# Tuning a nanobody against 5-formyltetrahydrofolate cyclo-ligase

The target is 5-formyltetrahydrofolate cyclo-ligase from Bacillaceae, an enzyme of folate metabolism.

Target sequence: MEGYNIIWRCAFVKKELRKKGLDILKSLVGEERNKISTEIEKSLYQTELWKKSNVIGITISQAHEIDTYPVIKNAWEDGKQVAIPKCYPKQNQLVFYQFTSFDDLETVYYGLKEPIMEKTKELHRDEIDLMIVPGLLFDNRGYRIGYGGGYYDRYLVHFPNHTIALATNRQLVEEVPNDVYDIPVQHLITESGVIY

The binder is a 124-residue nanobody (VHH) that starts as: QVQLQESGGGLVQTGGSLRLSCKASGRISDLFTLAWSRQAPGKQREFVASIFAKDGSTYYSGSVKGRFTVSRDNAKETVYLQMNDLKPEDSAVYYCAARPPRPSIPPGGLYDYWGRGTQVTVSS

Here is the predicted structure of the unmutated complex.
Amino acid sequence: MEGYNIIWRCAFVKKELRKKGLDILKSLVGEERNKISTEIEKSLYQTELWKKSNVIGITISQAHEIDTYPVIKNAWEDGKQVAIPKCYPKQNQLVFYQFTSFDDLETVYYGLKEPIMEKTKELHRDEIDLMIVPGLLFDNRGYRIGYGGGYYDRYLVHFPNHTIALATNRQLVEEVPNDVYDIPVQHLITESGVIY
Amino acid sequence: QVQLQESGGGLVQTGGSLRLSCKASGRISDLFTLAWSRQAPGKQREFVASIFAKDGSTYYSGSVKGRFTVSRDNAKETVYLQMNDLKPEDSAVYYCAARPPRPSIPPGGLYDYWGRGTQVTVSS
């Protein structure tokens, strides 16, 4: 029964942490959000990981999230390929597709933007040099509270290259509850620069 | 701390086969992911294949898919890489690597534990 209680307590704590992370993101509006995003971009583009990467995996940000649109545009201007994910809930997996134009998107569940299958080709895990991993909260060990589907943890099990998370300092917490199969991100960049 | 030791490298002709072994000093079921990487002279290290300790699922780079097979023997604490239809481009030092469930070291590495490598040379 103690093991059962531990499992239930972890699930409740993660649910509360997701709400906290969402509230933090929703509180970032207007010029504050833009300023934070700009500082993150400056730090990202100066890293050797960004400079050496030719294929970037990244999400299309929603309105409350740290803005990824400028990062995607910068990647294209720099001659990099961009890959964006599509969720396949039946298979419990993400598949990443080449992304060359915002015209290649469609809106699906919960306002998510995903690739139009007829316009895009799949990019496999080993073809992506750097993955920009989304999250709601992060700790100093690289563990994160995600949106609840576990898609990135399953994807990252076999992902052989580097991972970076982009976040505001307010999304940092002392400790994220994690189990043995959660995958931490390697690096975190905030408006304060490269944190780790 | 887990030590990894590769063996089975050598010289083979194009089209030949070779089987690499990676013996762990601890239980491989306590590791998270075990992987094979390779590095040719003057090239960056590249991913070859991986196996997830929990469910045995595997993943292969596009350059080796269909030709290489990764497997494990938990009783021997060993991970294997069966390499078939070898090509000169497969010539490299092959490394075994492992990611534990909770890495404790600072950022910068994909895997916490690395073997010393074994040379594979494919002659034309």

The site on the target includes R125 and D126, a patch from R141 to Y143, the stretches from L156 to T163 and from V180 to Q186, and Y196. Numbering runs sequentially along each chain and follows no antibody scheme.

All structures and outcomes here are computed predictions, and none has been measured. Each mutant carries swaps in the binder's loops (CDR1, CDR2 and CDR3) and is built on and compared with the running best, initially the starting design.

## G to N at position 108

G108 in CDR3 only grazes target H162 and Q186. True or false: asparagine here would boost predicted affinity?

False; it stays about level, and the swap is not kept. N108 finds no steady partner. Elsewhere, binder R102 gains a hydrogen bond to target Y143 while binder F32 loses its packing against target V157, changes that may offset each other.

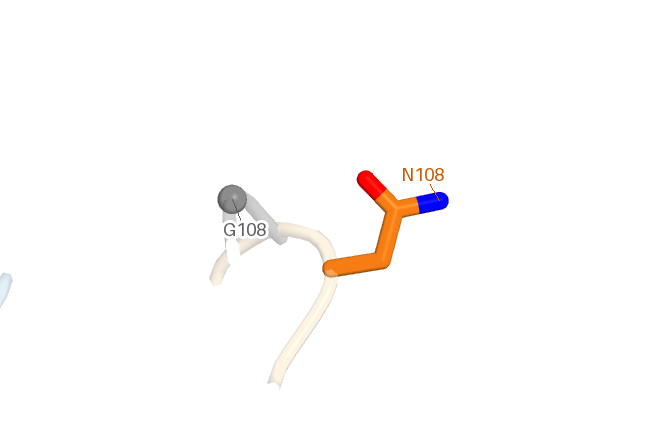
G to N at position 108, with the old binder laid onto the new pose, the old residue gray and the new orange; target residues, blue in close-ups, are too distant to appear here. Dashes in these pictures mark polar contacts in a single prediction; the description keeps to bonds found in a majority of the models.

## S to T at position 104

S104 in CDR3 has no lasting contact with the target. Would a threonine mutant be preferred over the running best?

No; neither is predicted to bind better, so serine stays. T104 also lacks a partner, and its extra methyl group probably has nothing to rest against.

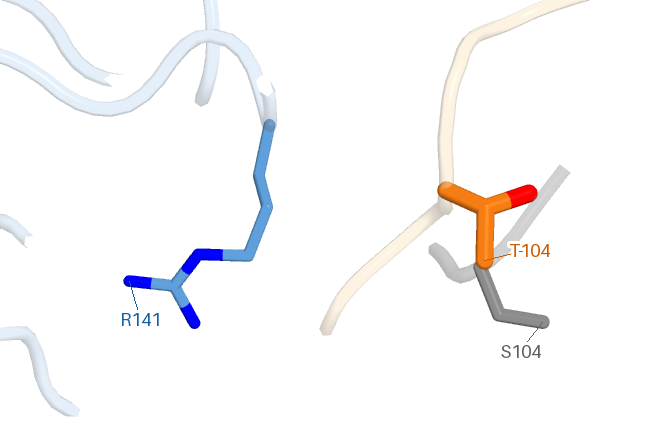
S to T at position 104, with target R141.

## T to L at position 33, P to K at position 101

T33 in CDR1 hydrogen-bonds to the backbone of target V157, and P101 in CDR3 rests against target V180. With leucine and lysine in their places, does the binder gain or lose predicted affinity?

It loses a great deal. The mutant cannot be placed reliably on the target, so its contacts are unknown. Leucine lacks threonine's hydroxyl and lysine brings a charge toward a nonpolar side chain, so either could be responsible.

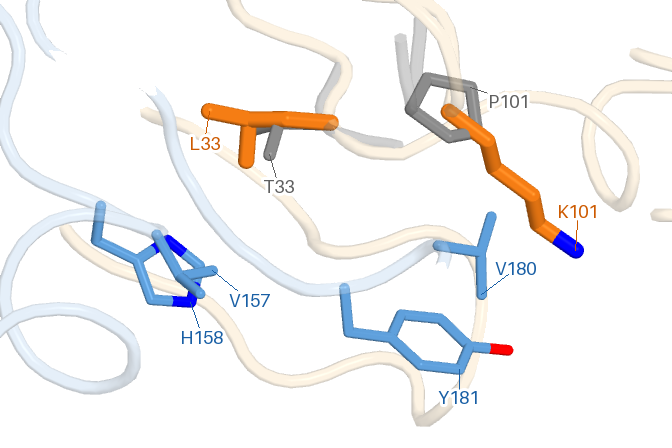
T to L at position 33 and P to K at position 101, laid onto the earlier design's pose, with target V157, H158, V180 and Y181.

## F to L at position 32, R to I at position 102, P to F at position 103

F32 in CDR1 nestles against target V157, Y181 and I183. In CDR3, R102 sits near the like-charged target R141, and P103 lies against target P184. Would these swaps be a step backward?

Yes, predicted binding worsens. L32 keeps target Y181 and I183, I102 meets target Y143 and V180, and F103 holds nothing steadily. Losing the fit between the prolines may outweigh any relief from charge repulsion, though no swap is tested alone.

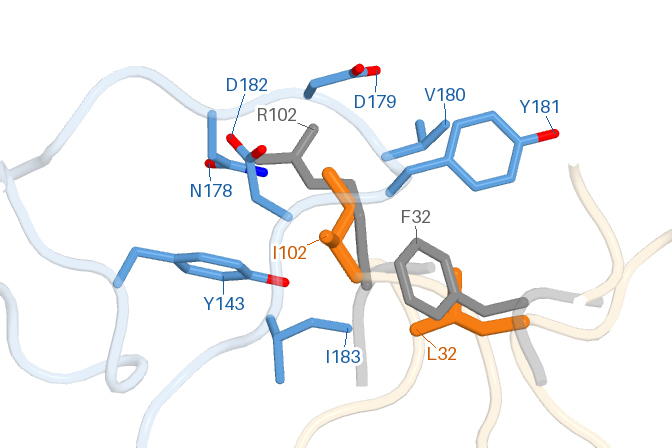
F to L at position 32 and R to I at position 102, with target Y143 and N178 through I183.

## P to I at position 103, S to Q at position 104

Binder P103 leans on target P184, while its neighbor S104 has no regular partner. If isoleucine and glutamine here were the only differences, would modelled binding remain the same?

No, it would decrease. Neither new residue settles against the target. The lost proline is the likelier cause, since its ring both supplies a contact and restrains the backbone.

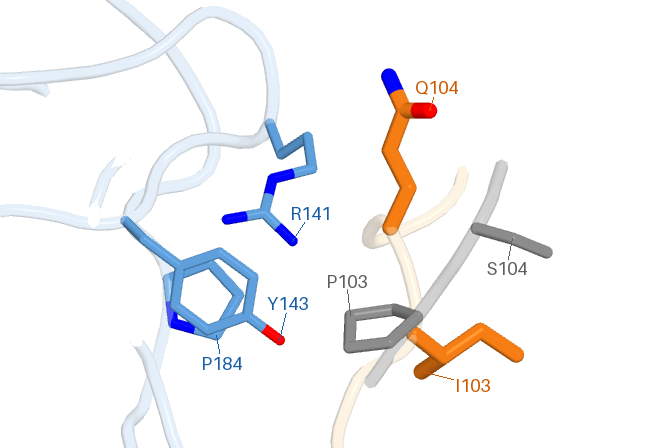
P to I at position 103 and S to Q at position 104, with target R141, Y143 and P184.

## F to Y at position 32, Y to A at position 59

Binder F32 covers target V157, Y181 and I183. Y59 in CDR2 lies against target R125, D126 and H158, and hydrogen-bonds to the backbone of R125 and D126 and to the D126 side chain. True or false: these swaps would raise predicted affinity?

False; it falls sharply, and no dependable bound arrangement emerges. Alanine removes both the ring and the hydroxyl of Y59, a plausible cause, although a new hydroxyl in the nonpolar surroundings of position 32 could also hurt.

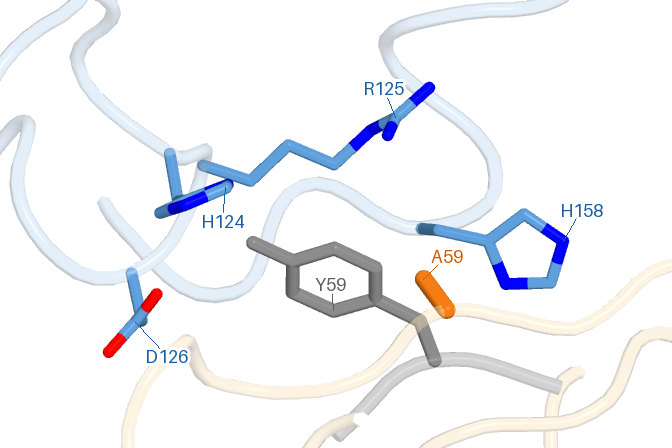
Y to A at position 59, with target H124, R125, D126 and H158.

## P to W at position 103, P to M at position 107

In CDR3, P103 meets target P184, and P107 just brushes target Q186. Would a mutant with tryptophan and methionine be preferred?

No, the running best is predicted to bind better. W103 only skims target Y143, and M107 makes no lasting contact. The added bulk apparently fails to replace the packing against P184, and removing the prolines may loosen the loop.

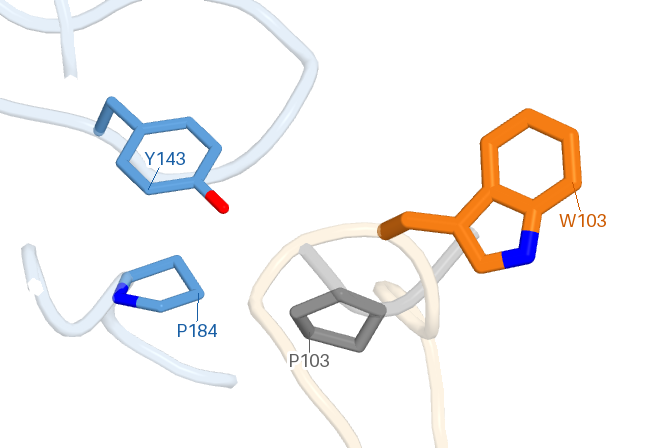
P to W at position 103, with target Y143 and P184.

## P to F at position 107

Here binder P107, with its faint contact to target Q186, changes alone. Does phenylalanine gain or lose affinity in the prediction?

Neither; affinity is roughly conserved, and the starting design remains the running best. F107 reaches target H187 and Y196, but binder F32, Y59 and P101 lose packing against target Y181, D126 and V180, respectively. The gains and losses seem to cancel.

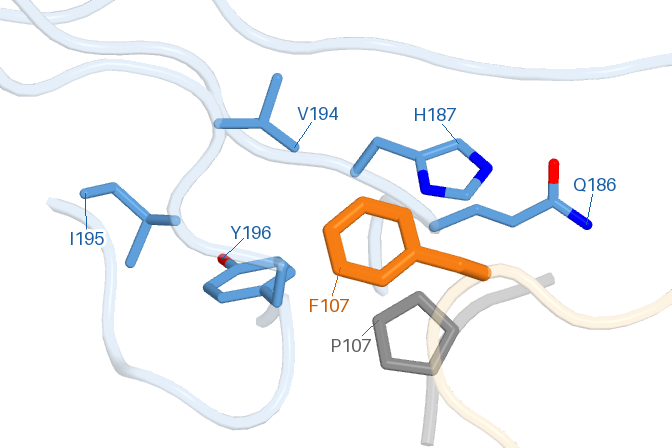
P to F at position 107, with target Q186, H187, V194, I195 and Y196.

## F to L at position 32, I to L at position 51, P to V at position 101

Binder F32 contacts target V157, Y181 and I183, I51 in CDR2 grazes target H158, and binder P101 sits against target V180. Would these nonpolar swaps be a step backward?

No, they are a predicted step forward, and all three enter the running best. L32 keeps target Y181 and I183, while L51 and V101 retain their predecessors' contacts. Binder T33 trades its hydrogen bond to target V157 for packing, binder L110 leaves target H162, and binder R102 no longer sits close to target R141. Reduced repulsion may explain the gain, but no single swap can take the credit.

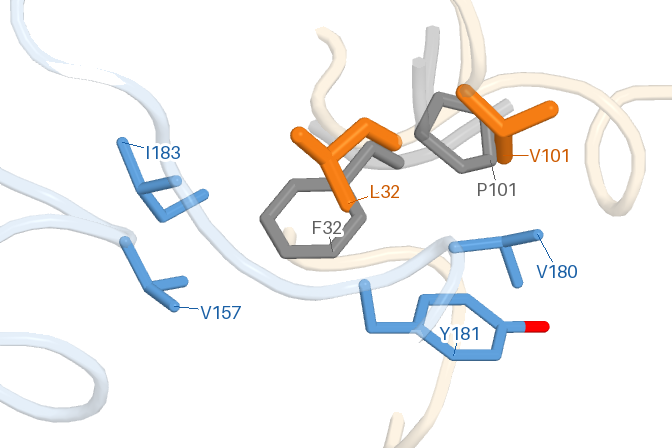
F to L at position 32 and P to V at position 101, with target V157, V180, Y181 and I183.

## L to M at position 51, F to Y at position 52, Y to W at position 59

In CDR2, L51 brushes target H158, and F52 presses against target V157 and Y181. Binder Y59 hydrogen-bonds to target R125 and D126 and rests on H158. With these three swaps, would predicted binding remain the same?

No, it would drop steeply, leaving no trustworthy pose to inspect. Tryptophan is aromatic but larger than tyrosine and lacks its hydroxyl, so it may fit poorly. The other swaps could contribute too.

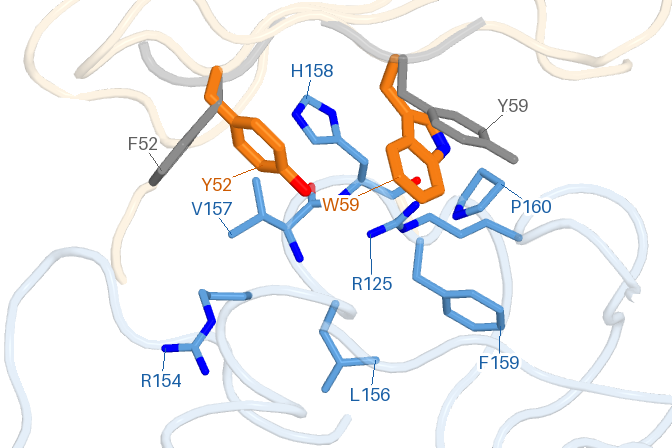
F to Y at position 52 and Y to W at position 59, laid onto the earlier design's pose, with target R125, R154 and L156 through P160.

## G to Y at position 109

G109 in CDR3 scarcely reaches target Q186. True or false: tyrosine would boost computed affinity?

True, it goes up, and Y109 joins the running best. The new contact is a hydrogen bond from its backbone to target Q186. Glycine has the same backbone groups, so tyrosine may help by limiting flexibility and holding them in a useful orientation.

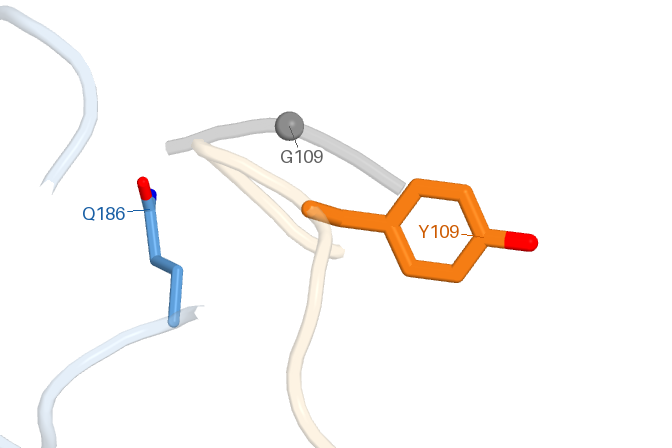
G to Y at position 109, with target Q186.

## L to F at position 31, S to D at position 57, P to T at position 106

L31 in CDR1 has no steady partner, S57 in CDR2 hydrogen-bonds to target H158, and P106 in CDR3 lies against target Y196. Would this mutant be preferred for engaging the target?

No, the running best binds better in the prediction. F31 remains unengaged, D57 keeps the bond to H158, and T106 lets go of Y196. Binder I105 also loses target R141, and binder Y109 loses its bond to target Q186. A disturbed CDR3 may be responsible, or aspartate's charge may be costly at the interface.

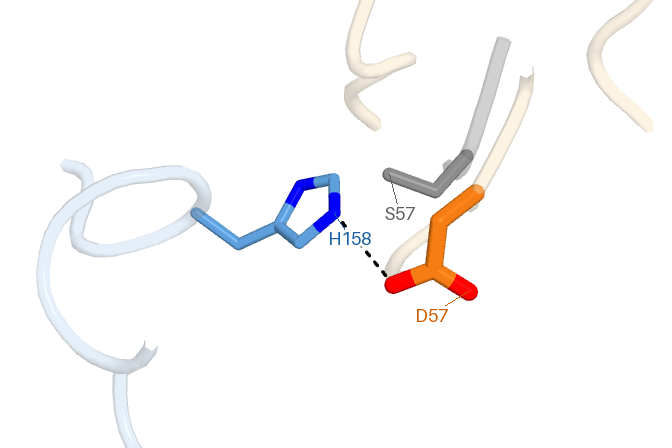
S to D at position 57, with target H158.

## Y to F at position 59, V to E at position 101, P to A at position 107

Binder Y59 hydrogen-bonds to target R125 and D126. In the current pose, binder V101 lightly touches target Y143 and V180, and binder P107 rests against target R141, Q186 and Y196. Does this mutant gain or lose predicted affinity?

It loses heavily, and its position on the target is uncertain. Phenylalanine lacks the hydrogen-bonding hydroxyl, glutamate puts a charge near V180, and alanine offers less surface than proline. Any of these could matter.

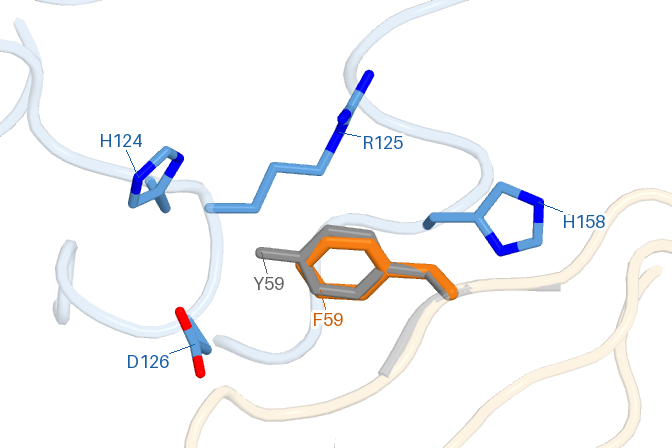
Y to F at position 59, with target H124, R125, D126 and H158.

## P to T at position 106, L to P at position 110

In CDR3, P106 contacts target Y196, and L110 lies against target N161 and H162. Would threonine and proline here be a step backward?

No, predicted binding improves, and both swaps are carried forward. T106 has no lasting contact, while P110 settles against target P160. Binder R99 gains packing against target I183, and binder R102 meets target V180 with both packing and a backbone-to-backbone hydrogen bond. Binder I105 and P107 leave target R141, and P107 also leaves target Q186.

The loop appears to reseat itself. Because T106 also occurs in a mutant that fares worse, P110 is a tempting explanation, but it is not tested alone.

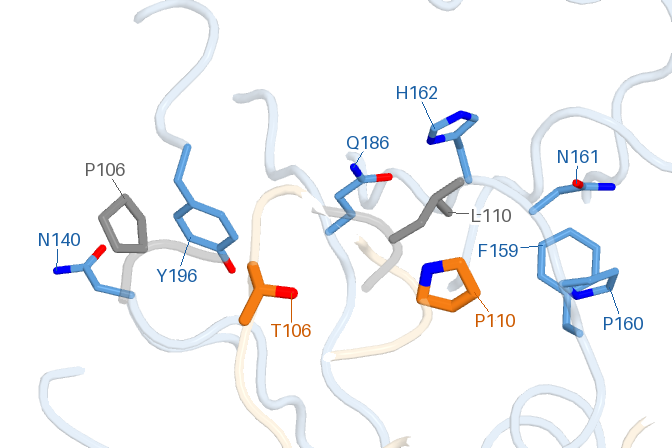
P to T at position 106 and L to P at position 110, with target N140, F159 through H162, Q186 and Y196.

## V to K at position 101, Y to G at position 109, P to L at position 110

Binder V101 and P110 sit against target V180 and P160, respectively. Binder Y109 now lies against target T163 and Q186, hydrogen-bonding to T163 and the backbone of target P184. If these swaps were the only differences, would modelled binding remain the same?

No, it would decrease greatly. Yet K101 contacts target V180 and Y181 and hydrogen-bonds to Y181, the G109 backbone bonds to target Q186, and L110 meets target P160 and N161. The tyrosine side chain's contacts vanish, however, as do those just gained by binder R99 and R102. Undoing that CDR3 arrangement probably costs more than the new contacts repay, and lysine's charge may add to the cost.

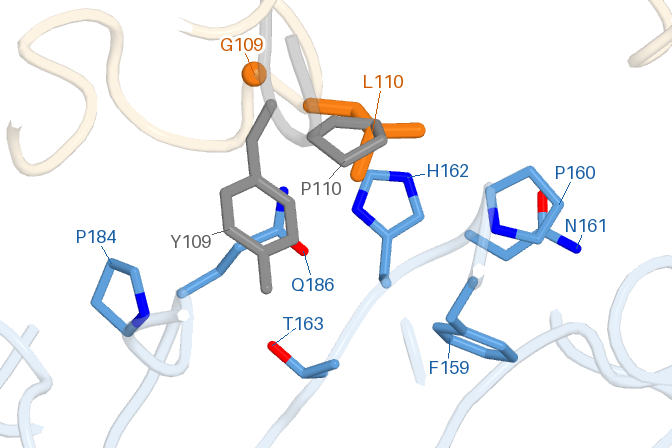
Y to G at position 109 and P to L at position 110, with target F159 through T163, P184 and Q186.

## Y to G at position 59

Binder Y59 still lies against target R125, D126 and H158, with hydrogen bonds to R125 and D126. True or false: glycine would boost predicted affinity?

False; it falls a long way. G59 only grazes target H158. Binder F47, S61 and G62 pick up contacts with target D126, while binder P103, I105 and Y109 lose interactions with target Y143, Q186 and T163, respectively. This lone swap isolates the importance of Y59 and suggests that it also helps orient the whole nanobody.

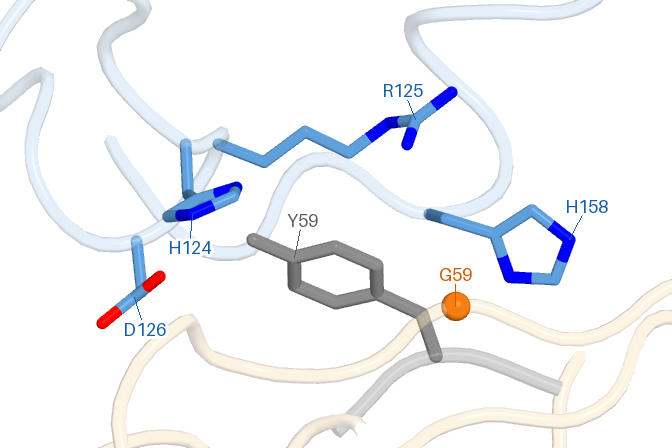
Y to G at position 59, with target H124, R125, D126 and H158.

## The final design

The overall best comes from P to T at position 106 and L to P at position 110. It also carries F to L at position 32, I to L at position 51, P to V at position 101 and G to Y at position 109, and is predicted to bind far better than the start, with a confidently modelled interface.

Final sequence: QVQLQESGGGLVQTGGSLRLSCKASGRISDLLTLAWSRQAPGKQREFVASLFAKDGSTYYSGSVKGRFTVSRDNAKETVYLQMNDLKPEDSAVYYCAARPVRPSITPGYPYDYWGRGTQVTVSS

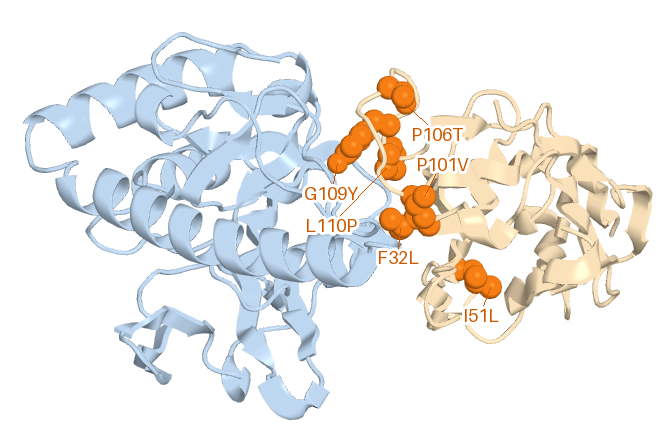
The whole final complex, with the target pale blue, the binder pale orange and side chains that differ from the start as orange spheres.

## What this target wants

The predictions most clearly favor tyrosine at binder positions 59 and 109, where it combines packing with hydrogen bonds. Y59 engages target R125, D126 and H158, and Y109 engages target T163, P184 and Q186.

They also favor nonpolar side chains on the target's nonpolar surfaces: binder L32 and F52 against target V157 and Y181, V101 against target V180, P103 and I105 against target P184, and F47 and P110 against target P160. Small hydroxyl-bearing residues supply hydrogen bonds, from binder T33 to the backbone of target V157 and from S50 and S57 to target H158, while binder R99 and R102 bond to the target backbone at L156 and V180. These preferences rest on modelled contacts and combined swaps, so they are less certain.

The predictions argue against replacing binder Y59. Mutants that replace P103 with something bulkier or put a charge at position 101 also consistently fare worse, though always alongside other swaps. The lone swaps tried at positions 104, 107 and 108 bring no predicted benefit.